# Changing a nanobody against a cyanobacterial HEAT repeat protein

The surface this nanobody covered was a helical patch on a HEAT repeat domain-containing protein from Cyanophyceae, where alanine, isoleucine, methionine and leucine lay among serines and charged side chains. Nothing here was measured; every structure and outcome was computed.

Target sequence: MDKSIKVDSVVGGVLSTGEVGRDIVVNNLAAEEKTTLKEAAAEIKELLDRLSSTYPTTTVEEKANVAAKAIEEIKKKPDSKAKVFKALKAGGKAALIKLTDHPVIDILVSMLESLLKDGK

Starting nanobody: DVQLVESGGGLVQAGGSLRLSCAASGFTSINLYDYWGRQAPGKGREWVSGIIVADGSTAYASSVKGRFTISRDNAKNTLYLQMNNLKPEDTALYYCAKYALSSDTVYHYWGQGTQVTVSS

Folding the sequences together gives this model.
Amino acid sequence: MDKSIKVDSVVGGVLSTGEVGRDIVVNNLAAEEKTTLKEAAAEIKELLDRLSSTYPTTTVEEKANVAAKAIEEIKKKPDSKAKVFKALKAGGKAALIKLTDHPVIDILVSMLESLLKDGK
Amino acid sequence: DVQLVESGGGLVQAGGSLRLSCAASGFTSINLYDYWGRQAPGKGREWVSGIIVADGSTAYASSVKGRFTISRDNAKNTLYLQMNNLKPEDTALYYCAKYALSSDTVYHYWGQGTQVTVSS
Repeated sequence: MDKSIKVDSVVGGVLSTGEVGRDIVVNNLAAEEKTTLKEAAAEIKELLDRLSSTYPTTTVEEKANVAAKAIEEIKKKPDSKAKVFKALKAGGKAALIKLTDHPVIDILVSMLESLLKDGK
Repeated sequence: DVQLVESGGGLVQAGGSLRLSCAASGFTSINLYDYWGRQAPGKGREWVSGIIVADGSTAYASSVKGRFTISRDNAKNTLYLQMNNLKPEDTALYYCAKYALSSDTVYHYWGQGTQVTVSS
């Protein structure tokens, strides 16, 4: 995806997104926040893939169990914990869900928000 | 010192209603996910309904969707299950359960259960 939209490509208001990668609005997010979001999603995806290869994830109870295990692993690694919470603070719940694209991600992110609201 | 105590079970005619309560005490942990399960005679445990504490989102087993409603009173740290239009196949020991984080570990707690018997 292109990183930004040039001024002339925005003129007229018809073009919305052919090349949103350079859009000025997206660049108003700090570069660190975008990087943190992508890194957090990749780490969560890898973790959930590994856990779901070992534990079932068909029912809601099974997904909750995997989410609980994922939270433990995230909390045990200070760097991972910091990345995940920083991504959530950047308003990244919807983006984390979309970027991770895993059956467990919705329940995991919701549980992580409980931790974020209570501090650590 | 952590306790989950269910109440509100009993004998009810088919088509009737019951409201189950689950009081939580001794918790100094972060509540992540609360749910109701049930176990009918001669059968394994069945997940019934769950609620994510952070955002209040709920899910239901297909066998109870539209008849049962899960809710939480955060001030009382109490979980509820409103059961309407009860059927004989809803007869079971109903237990509440909780995933909660204490320190760096997610613990899974269960109550002892409350019996629900639905007569034809």

Numbering is sequential along each chain, with no antibody scheme. The patch comprised parts of target stretches V60 to K75 and I107 to K120, plus K93. Each mutant was built on the current lead, initially the starting nanobody, and every change was in the binder.

## L32->H, Y35->W, D55->E

In CDR1, L32 rested on target M111 and L115, and Y35 on target E61; D55 in CDR2 formed a salt bridge with target K93. With these changes in place, the target was predicted to be engaged far worse than by the current lead. No reliable pose emerged. Polar histidine may have suited the hydrophobic site poorly, though any of the changes could have been responsible.

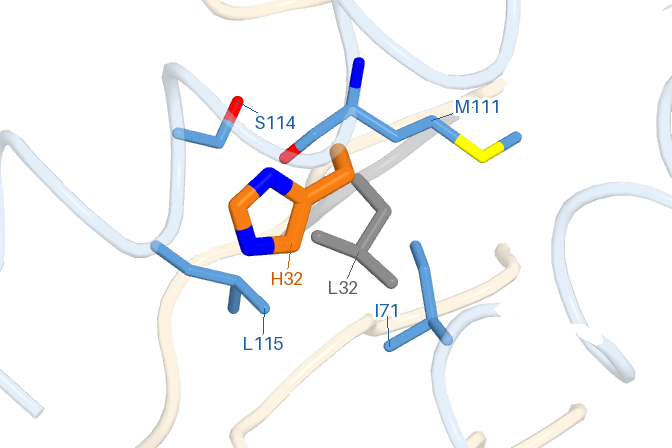
L32->H overlaid on the lead's pose near target I71, M111, S114 and L115, with the old side chain gray, the new one orange and target residues blue. These views use one predicted model apiece and draw its polar contacts as dashes; the text follows the consensus of the predictions, so the two can differ.

## I30->Y, Y33->W, D55->L, D104->R

Binder I30 touched target L115, D118 and K120, and binder Y33 covered target A64, I107 and M111. The aspartates paired with target K93 and K75, respectively. Should these changes be adopted, the prediction ran, the target would be held far more weakly. The binding mode was unresolved, but losing the negative partners of those lysines while enlarging CDR1 was plausibly costly.

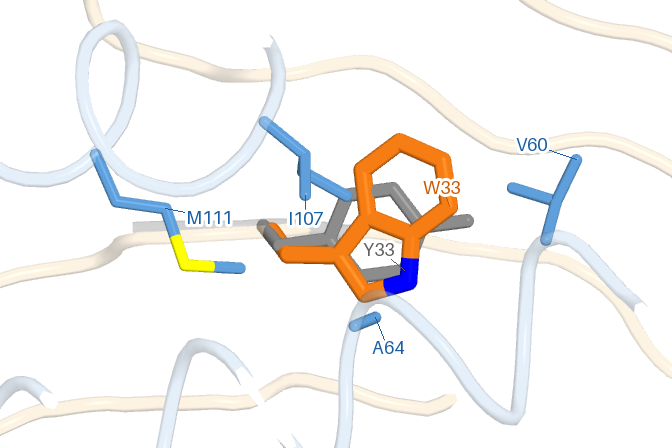
Y33->W overlaid on the lead's pose beside target V60, A64, I107 and M111.

## N31->D, L32->V, A54->S

Binder N31 grazed target S114, and L32 met target M111 and L115. In CDR2, A54 sat against target E113 and S114, with backbone hydrogen bonds to S114 and K117. These changes on the binder: predicted binding far down against the current lead. Contacts could not be assigned; valine may have had too little reach, or serine too little room.

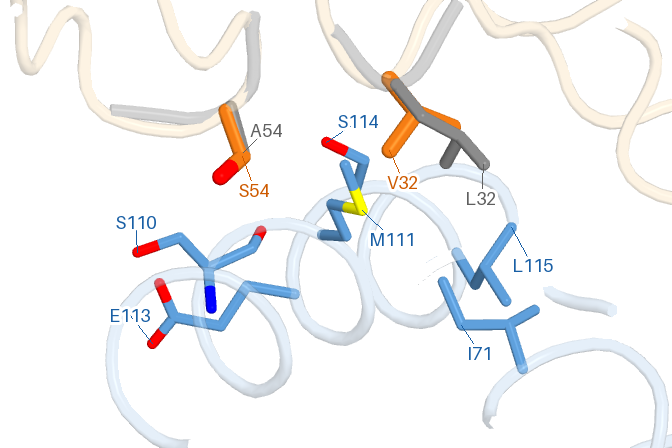
A54->S and L32->V superimposed on the lead's pose, with target M111, E113, S114 and L115.

## L32->R, Y33->W, Y35->K

Binder L32 and Y33 shared target M111, while Y35 leaned on target E61. With these replacements engineered in, the target was expected to find the nanobody a far looser partner. There was no trustworthy pose. Lysine could in principle pair with a glutamate, but arginine probably brought charge to a place better served by hydrocarbon.

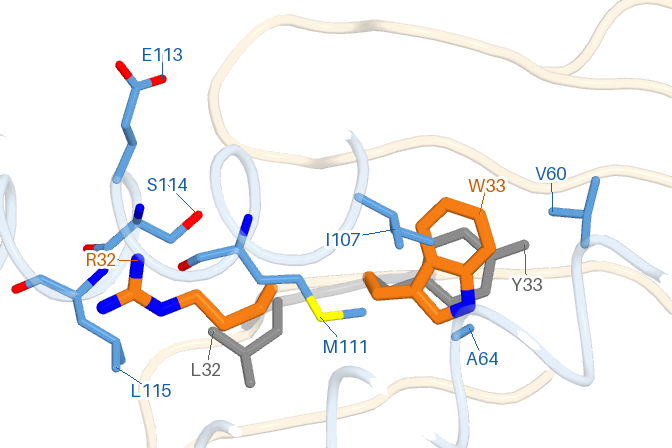
Y33->W and L32->R overlaid on the lead's pose around target A64, I107, M111 and L115.

## S29->F, A54->G, Y99->I

Binder S29 in CDR1 had no lasting contact, A54 adjoined target E113 and S114, and Y99 in CDR3 lay along target A64, N65 and A68. With these changes in place, the modelled target was engaged about as well as by the current lead, which was kept.

F29 found no steady partner, G54 retained only the backbone hydrogen bond to target K117, and I99 reached only target A64. Binder V106 also lost its backbone bond to target E72. These thinner contacts did not explain the level result.

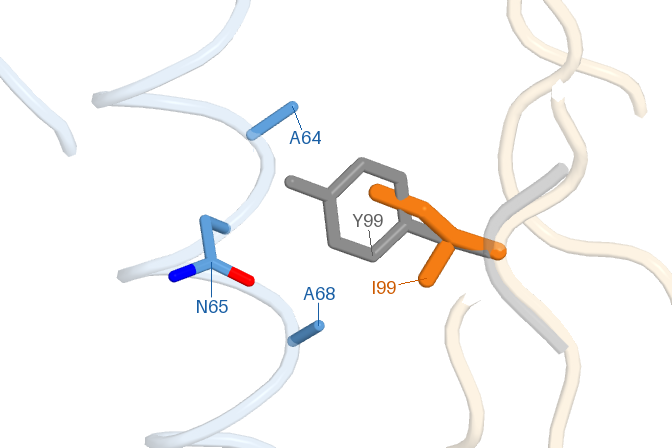
Y99->I beside target A64, N65 and A68, with the old binder laid onto the new pose.

## L32->M, I52->V, Y99->N, V106->F

Binder L32 touched target M111 and L115, and I52 in CDR2 touched target S110. In CDR3, Y99 covered target A64, N65 and A68, and V106 fitted against target A68, I71 and E72. Were this set adopted, the predicted hold on the target would be far weaker. No dependable pose resulted. Phenylalanine may have crowded the helix, while asparagine offered little of tyrosine's packing surface.

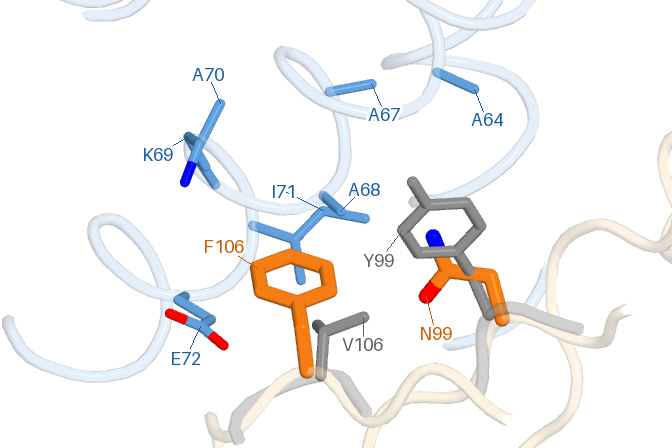
V106->F and Y99->N superimposed on the lead's pose along target A64, A68, I71 and E72.

## Y35->N, A54->L, V106->Y

Binder Y35 contacted target E61, while the smaller A54 and V106 nestled against target E113 and S114, and A68, I71 and E72, respectively. This trio on the binder: computed binding far below the current lead's. Placement was uncertain, but bulky groups at close approaches could have held the loops off the helices.

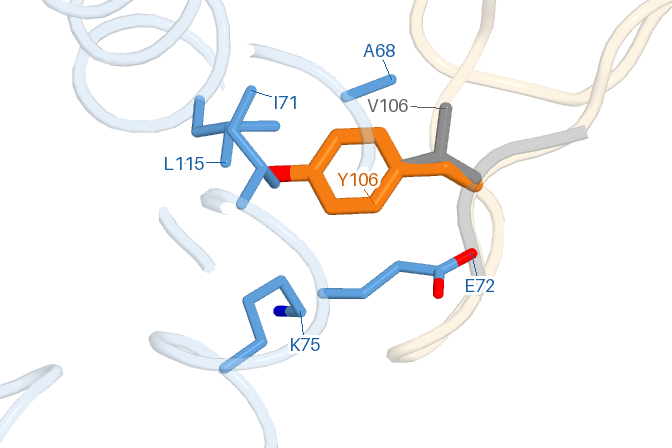
V106->Y overlaid on the lead's pose near target A68, I71, E72, K75 and L115.

## N31->T, Y99->I, S103->D, T105->S

Binder N31, S103 and T105 only brushed target S114, K75 and E72, respectively; Y99 lay on target A64, N65 and A68. With these changes built in, the target was predicted to find the nanobody a looser partner. Its contacts were unresolved. Y99->I had already appeared in a level mutant, suggesting that the accompanying changes made the difference.

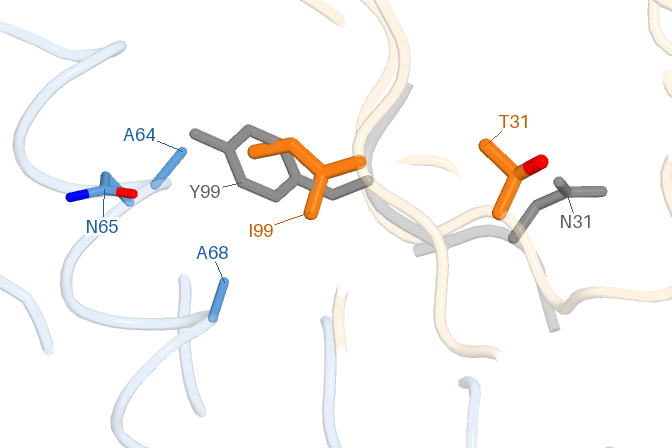
Y99->I and N31->T, shown with target A64, N65 and A68.

## I30->V, S103->Y, D104->R

Binder I30 rested on target L115, D118 and K120. In CDR3, S103 skimmed target K75 and D104 formed a salt bridge with it. With these changes in place, predicted engagement was far worse than for the current lead. No convincing pose appeared; arginine may have repelled the lysine that aspartate had attracted.

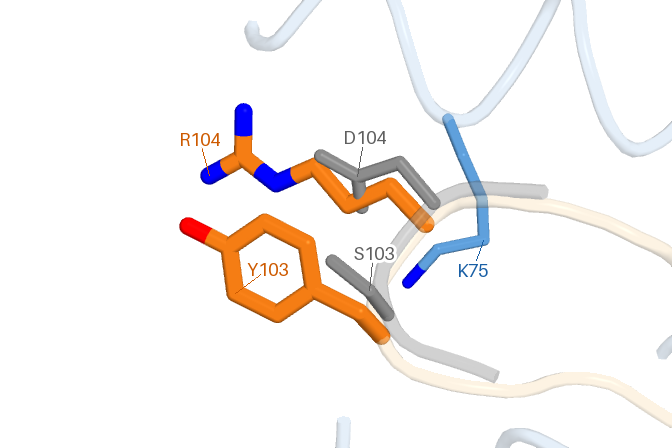
D104->R and S103->Y overlaid on the lead's pose beside target K75.

## V53->S, A54->Q, Y99->T

Binder V53 in CDR2 scarcely reached target S114, A54 pressed on target E113 and S114, and Y99 spanned target A64, N65 and A68. Should these be adopted, the target would be held far more weakly, by prediction. The pose was unsettled. Glutamine, like serine and leucine earlier, may have been too large for position 54.

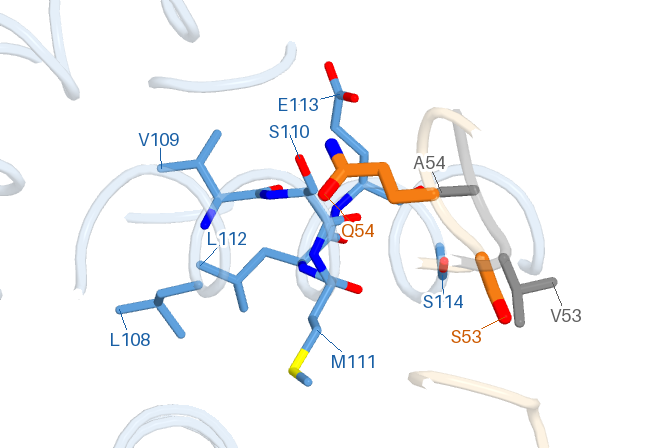
A54->Q and V53->S superimposed on the lead's pose along target L108 through S114.

## I30->T, Y33->K, I52->M, V106->I

Binder I30 met target L115, D118 and K120; Y33 met target A64, I107 and M111; I52 met target S110; and V106 met target A68, I71 and E72. These replacements on the binder: predicted binding sharply down against the current lead. Without a credible pose the cause stayed open, though trading an aromatic ring for a charge over hydrophobic residues was a reasonable suspect.

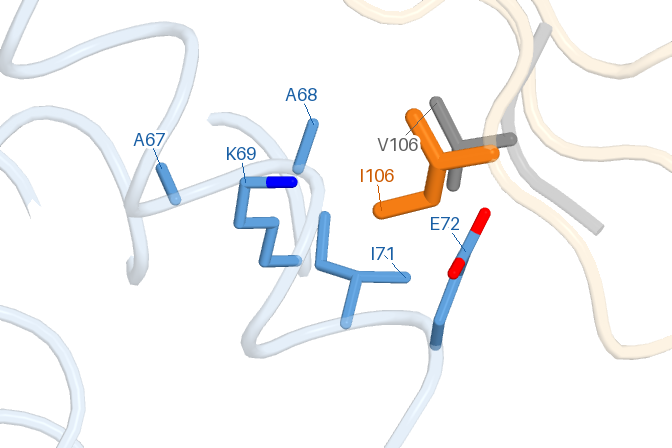
V106->I overlaid on the lead's pose near target A68, I71 and E72.

## A54->G, Y99->M, L101->Y

Binder A54 adjoined target E113 and S114, Y99 covered target A64, N65 and A68, and L101 in CDR3 touched target K75 and L115. With these changes engineered in, the target was expected to find the nanobody a tighter partner, and all were carried into the new current lead.

Y101 kept leucine's contacts and added target I71, so its ring may have bridged the helices better. G54 kept a backbone hydrogen bond to target S114, and M99 touched target A64 and N65. The gain came although binder Y33 lost target I107 and binder D104 lost its salt bridge to target K75. No single change could be credited.

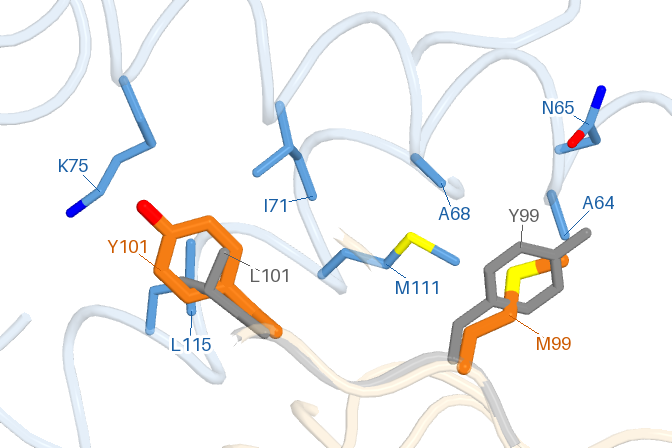
Y99->M and L101->Y with target A64, N65, A68, I71, K75, M111 and L115.

## I30->L, V53->Q, T105->S

Binder I30 now lay against target S114, L115 and D118, while V53 and T105 grazed target S114 and E72, respectively. With these changes in place, the modelled target was engaged worse than by the current lead. The pose shifted, L30 lost target S114, and Q53 and S105 stayed marginal. Isoleucine's branching may have fitted this edge better.

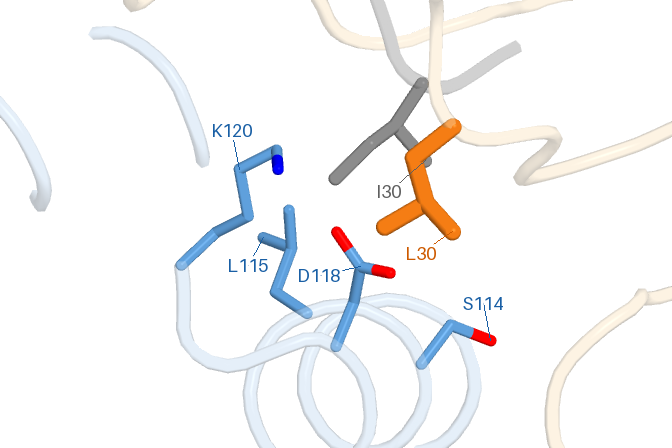
I30->L beside target S114, L115, D118 and K120.

## I30->V, L32->F, Y33->F, D55->W

Binder I30, L32 and Y33 together covered target A64, M111, S114, L115 and D118. D55 paired with target K93 and hydrogen bonded to target S110. Were these changes adopted, the target would be expected to be held more weakly.

The nanobody took a different pose. V30 touched only target S114, F33 moved to target V60, and F32 covered target A64, I107, S110 and M111, with a backbone bond to S110. W55 lay on target K93, A94, I97 and D106. The new packing apparently did not repay the lost salt bridge and displaced CDR1.

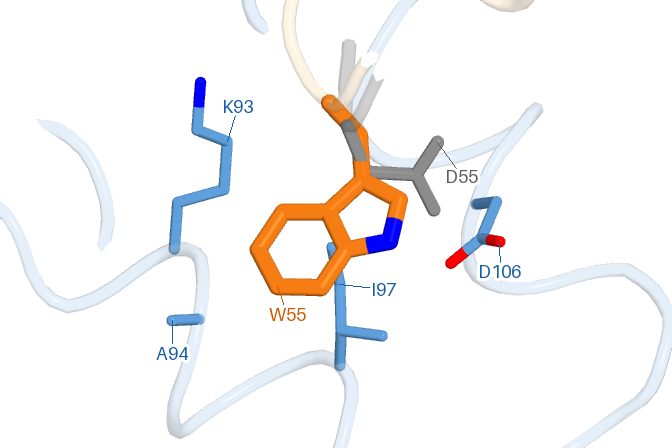
D55->W near target K93, A94, I97 and D106, with the old binder laid onto the new pose.

## I52->M, D55->I, Y101->F

Binder I52 touched target I107 and S110, D55 bonded to target K93 and S110, and Y101 lay across target I71, K75 and L115. This set on the binder: computed binding far down against the current lead. No firm pose emerged. Isoleucine could supply neither aspartate's charge nor its side-chain hydrogen bonding, a possible cause.

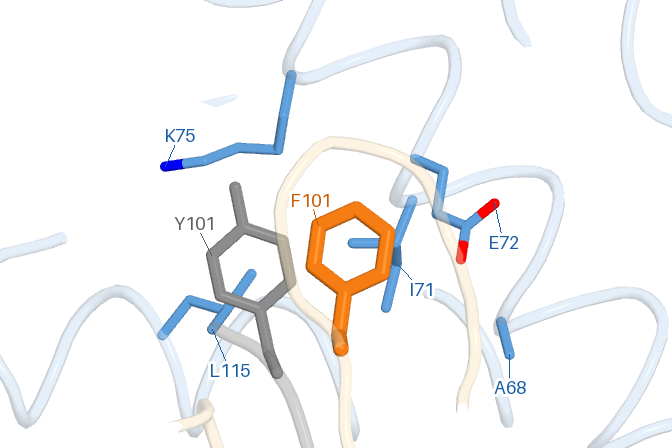
Y101->F overlaid on the lead's pose among target A68, I71, E72, K75 and L115.

## N31->D, I52->F, M99->Y, T105->R

Binder N31 and T105 only skimmed target S114 and E72, respectively; I52 touched target I107 and S110, and M99 touched target A64 and N65. With these changes engineered in, the target was predicted to find the nanobody a far tighter partner. This mutant became the current lead.

D31 made a backbone hydrogen bond to target S114, F52 extended its packing to target M111, and R105 formed a salt bridge with target E72. The restored Y99 covered target A64, N65, A68 and M111 and hydrogen bonded to the N65 backbone. Aromatic packing in the centre and polar pairing at the rim probably both helped, though neither was isolated. N31->D had also appeared in a much poorer mutant, a reminder that a group's result need not apply to each member.

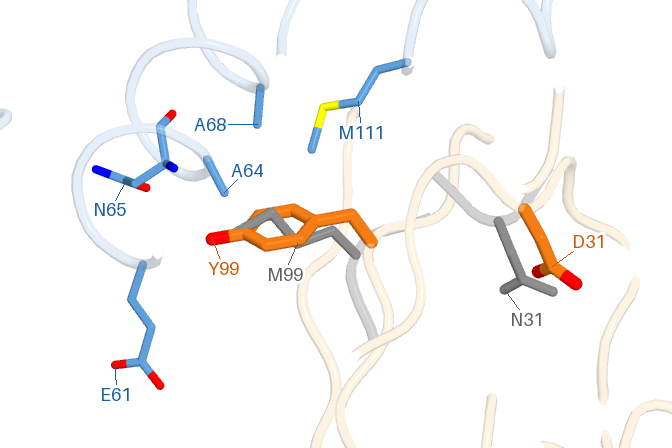
M99->Y and N31->D, shown with target E61, A64, N65, A68 and M111.

## F52->M, D55->E, Y101->F, V106->A

Binder F52 covered target I107, S110 and M111, and D55 engaged target K93, S110 and E113. Y101 touched target I71, K75 and L115, and V106 touched target A68, I71 and E72. Should these changes be adopted, the predicted hold on the target would be far weaker, so the current lead stayed.

In a shifted pose, M52 lost target M111 and A106 lost target I71, while F101 kept its partners. E55 still paired with target K93 but lost the bond to target S110 and sat near the like charge of target E113. Binder I30 lost its packing on target S114, D31 its bond to that serine, and R105 its salt bridge. Small local losses may thus have spread across the interface.

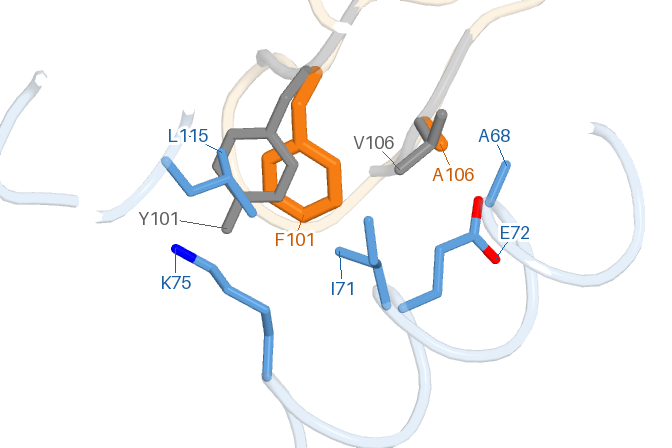
Y101->F and V106->A near target A68, I71, E72, K75 and L115, with the old binder laid onto the new pose.

## The resulting design and what the target wanted

The best design overall carried N31->D, I52->F, A54->G, L101->Y and T105->R. It was predicted to bind far better than the start, with a confidently modelled interface.

Final sequence: DVQLVESGGGLVQAGGSLRLSCAASGFTSIDLYDYWGRQAPGKGREWVSGIFVGDGSTAYASSVKGRFTISRDNAKNTLYLQMNNLKPEDTALYYCAKYAYSSDRVYHYWGQGTQVTVSS

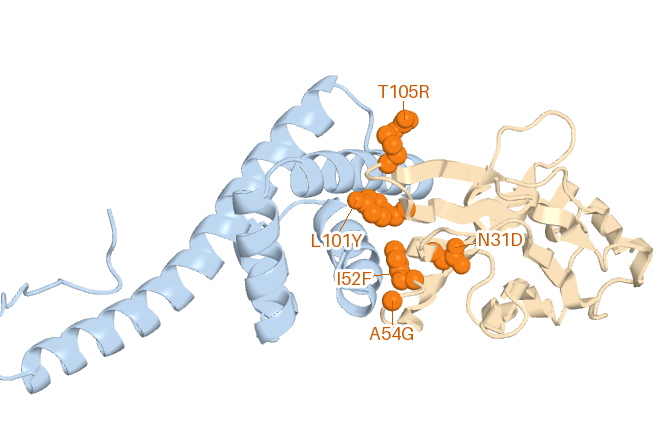
The whole final complex, with the target pale blue, the binder pale orange and side chains differing from the start as orange spheres.

The predictions favored hydrophobic and aromatic cover around target M111, supplied by binder L32, Y33, F52 and Y99. Beside that, they favored I30 on target L115, Y101 spanning target I71 and L115, and a compact V106 against target A68 and I71. Binder Y35 and framework W47 and Y95 held the edge at target E61.

Around the rim, they favored complementary charges, with binder D55 facing target K93 and R105 facing target E72, plus backbone hydrogen bonds from D31 and G54 to target S114.

They disfavored mutants with charge at binder positions 32 or 33, anything larger than alanine at 54, arginine at 104, or any tested replacement of I30, L32, Y33, Y35, D55 or V106. Because changes always came in groups, these preferences remained inferences from predicted combinations.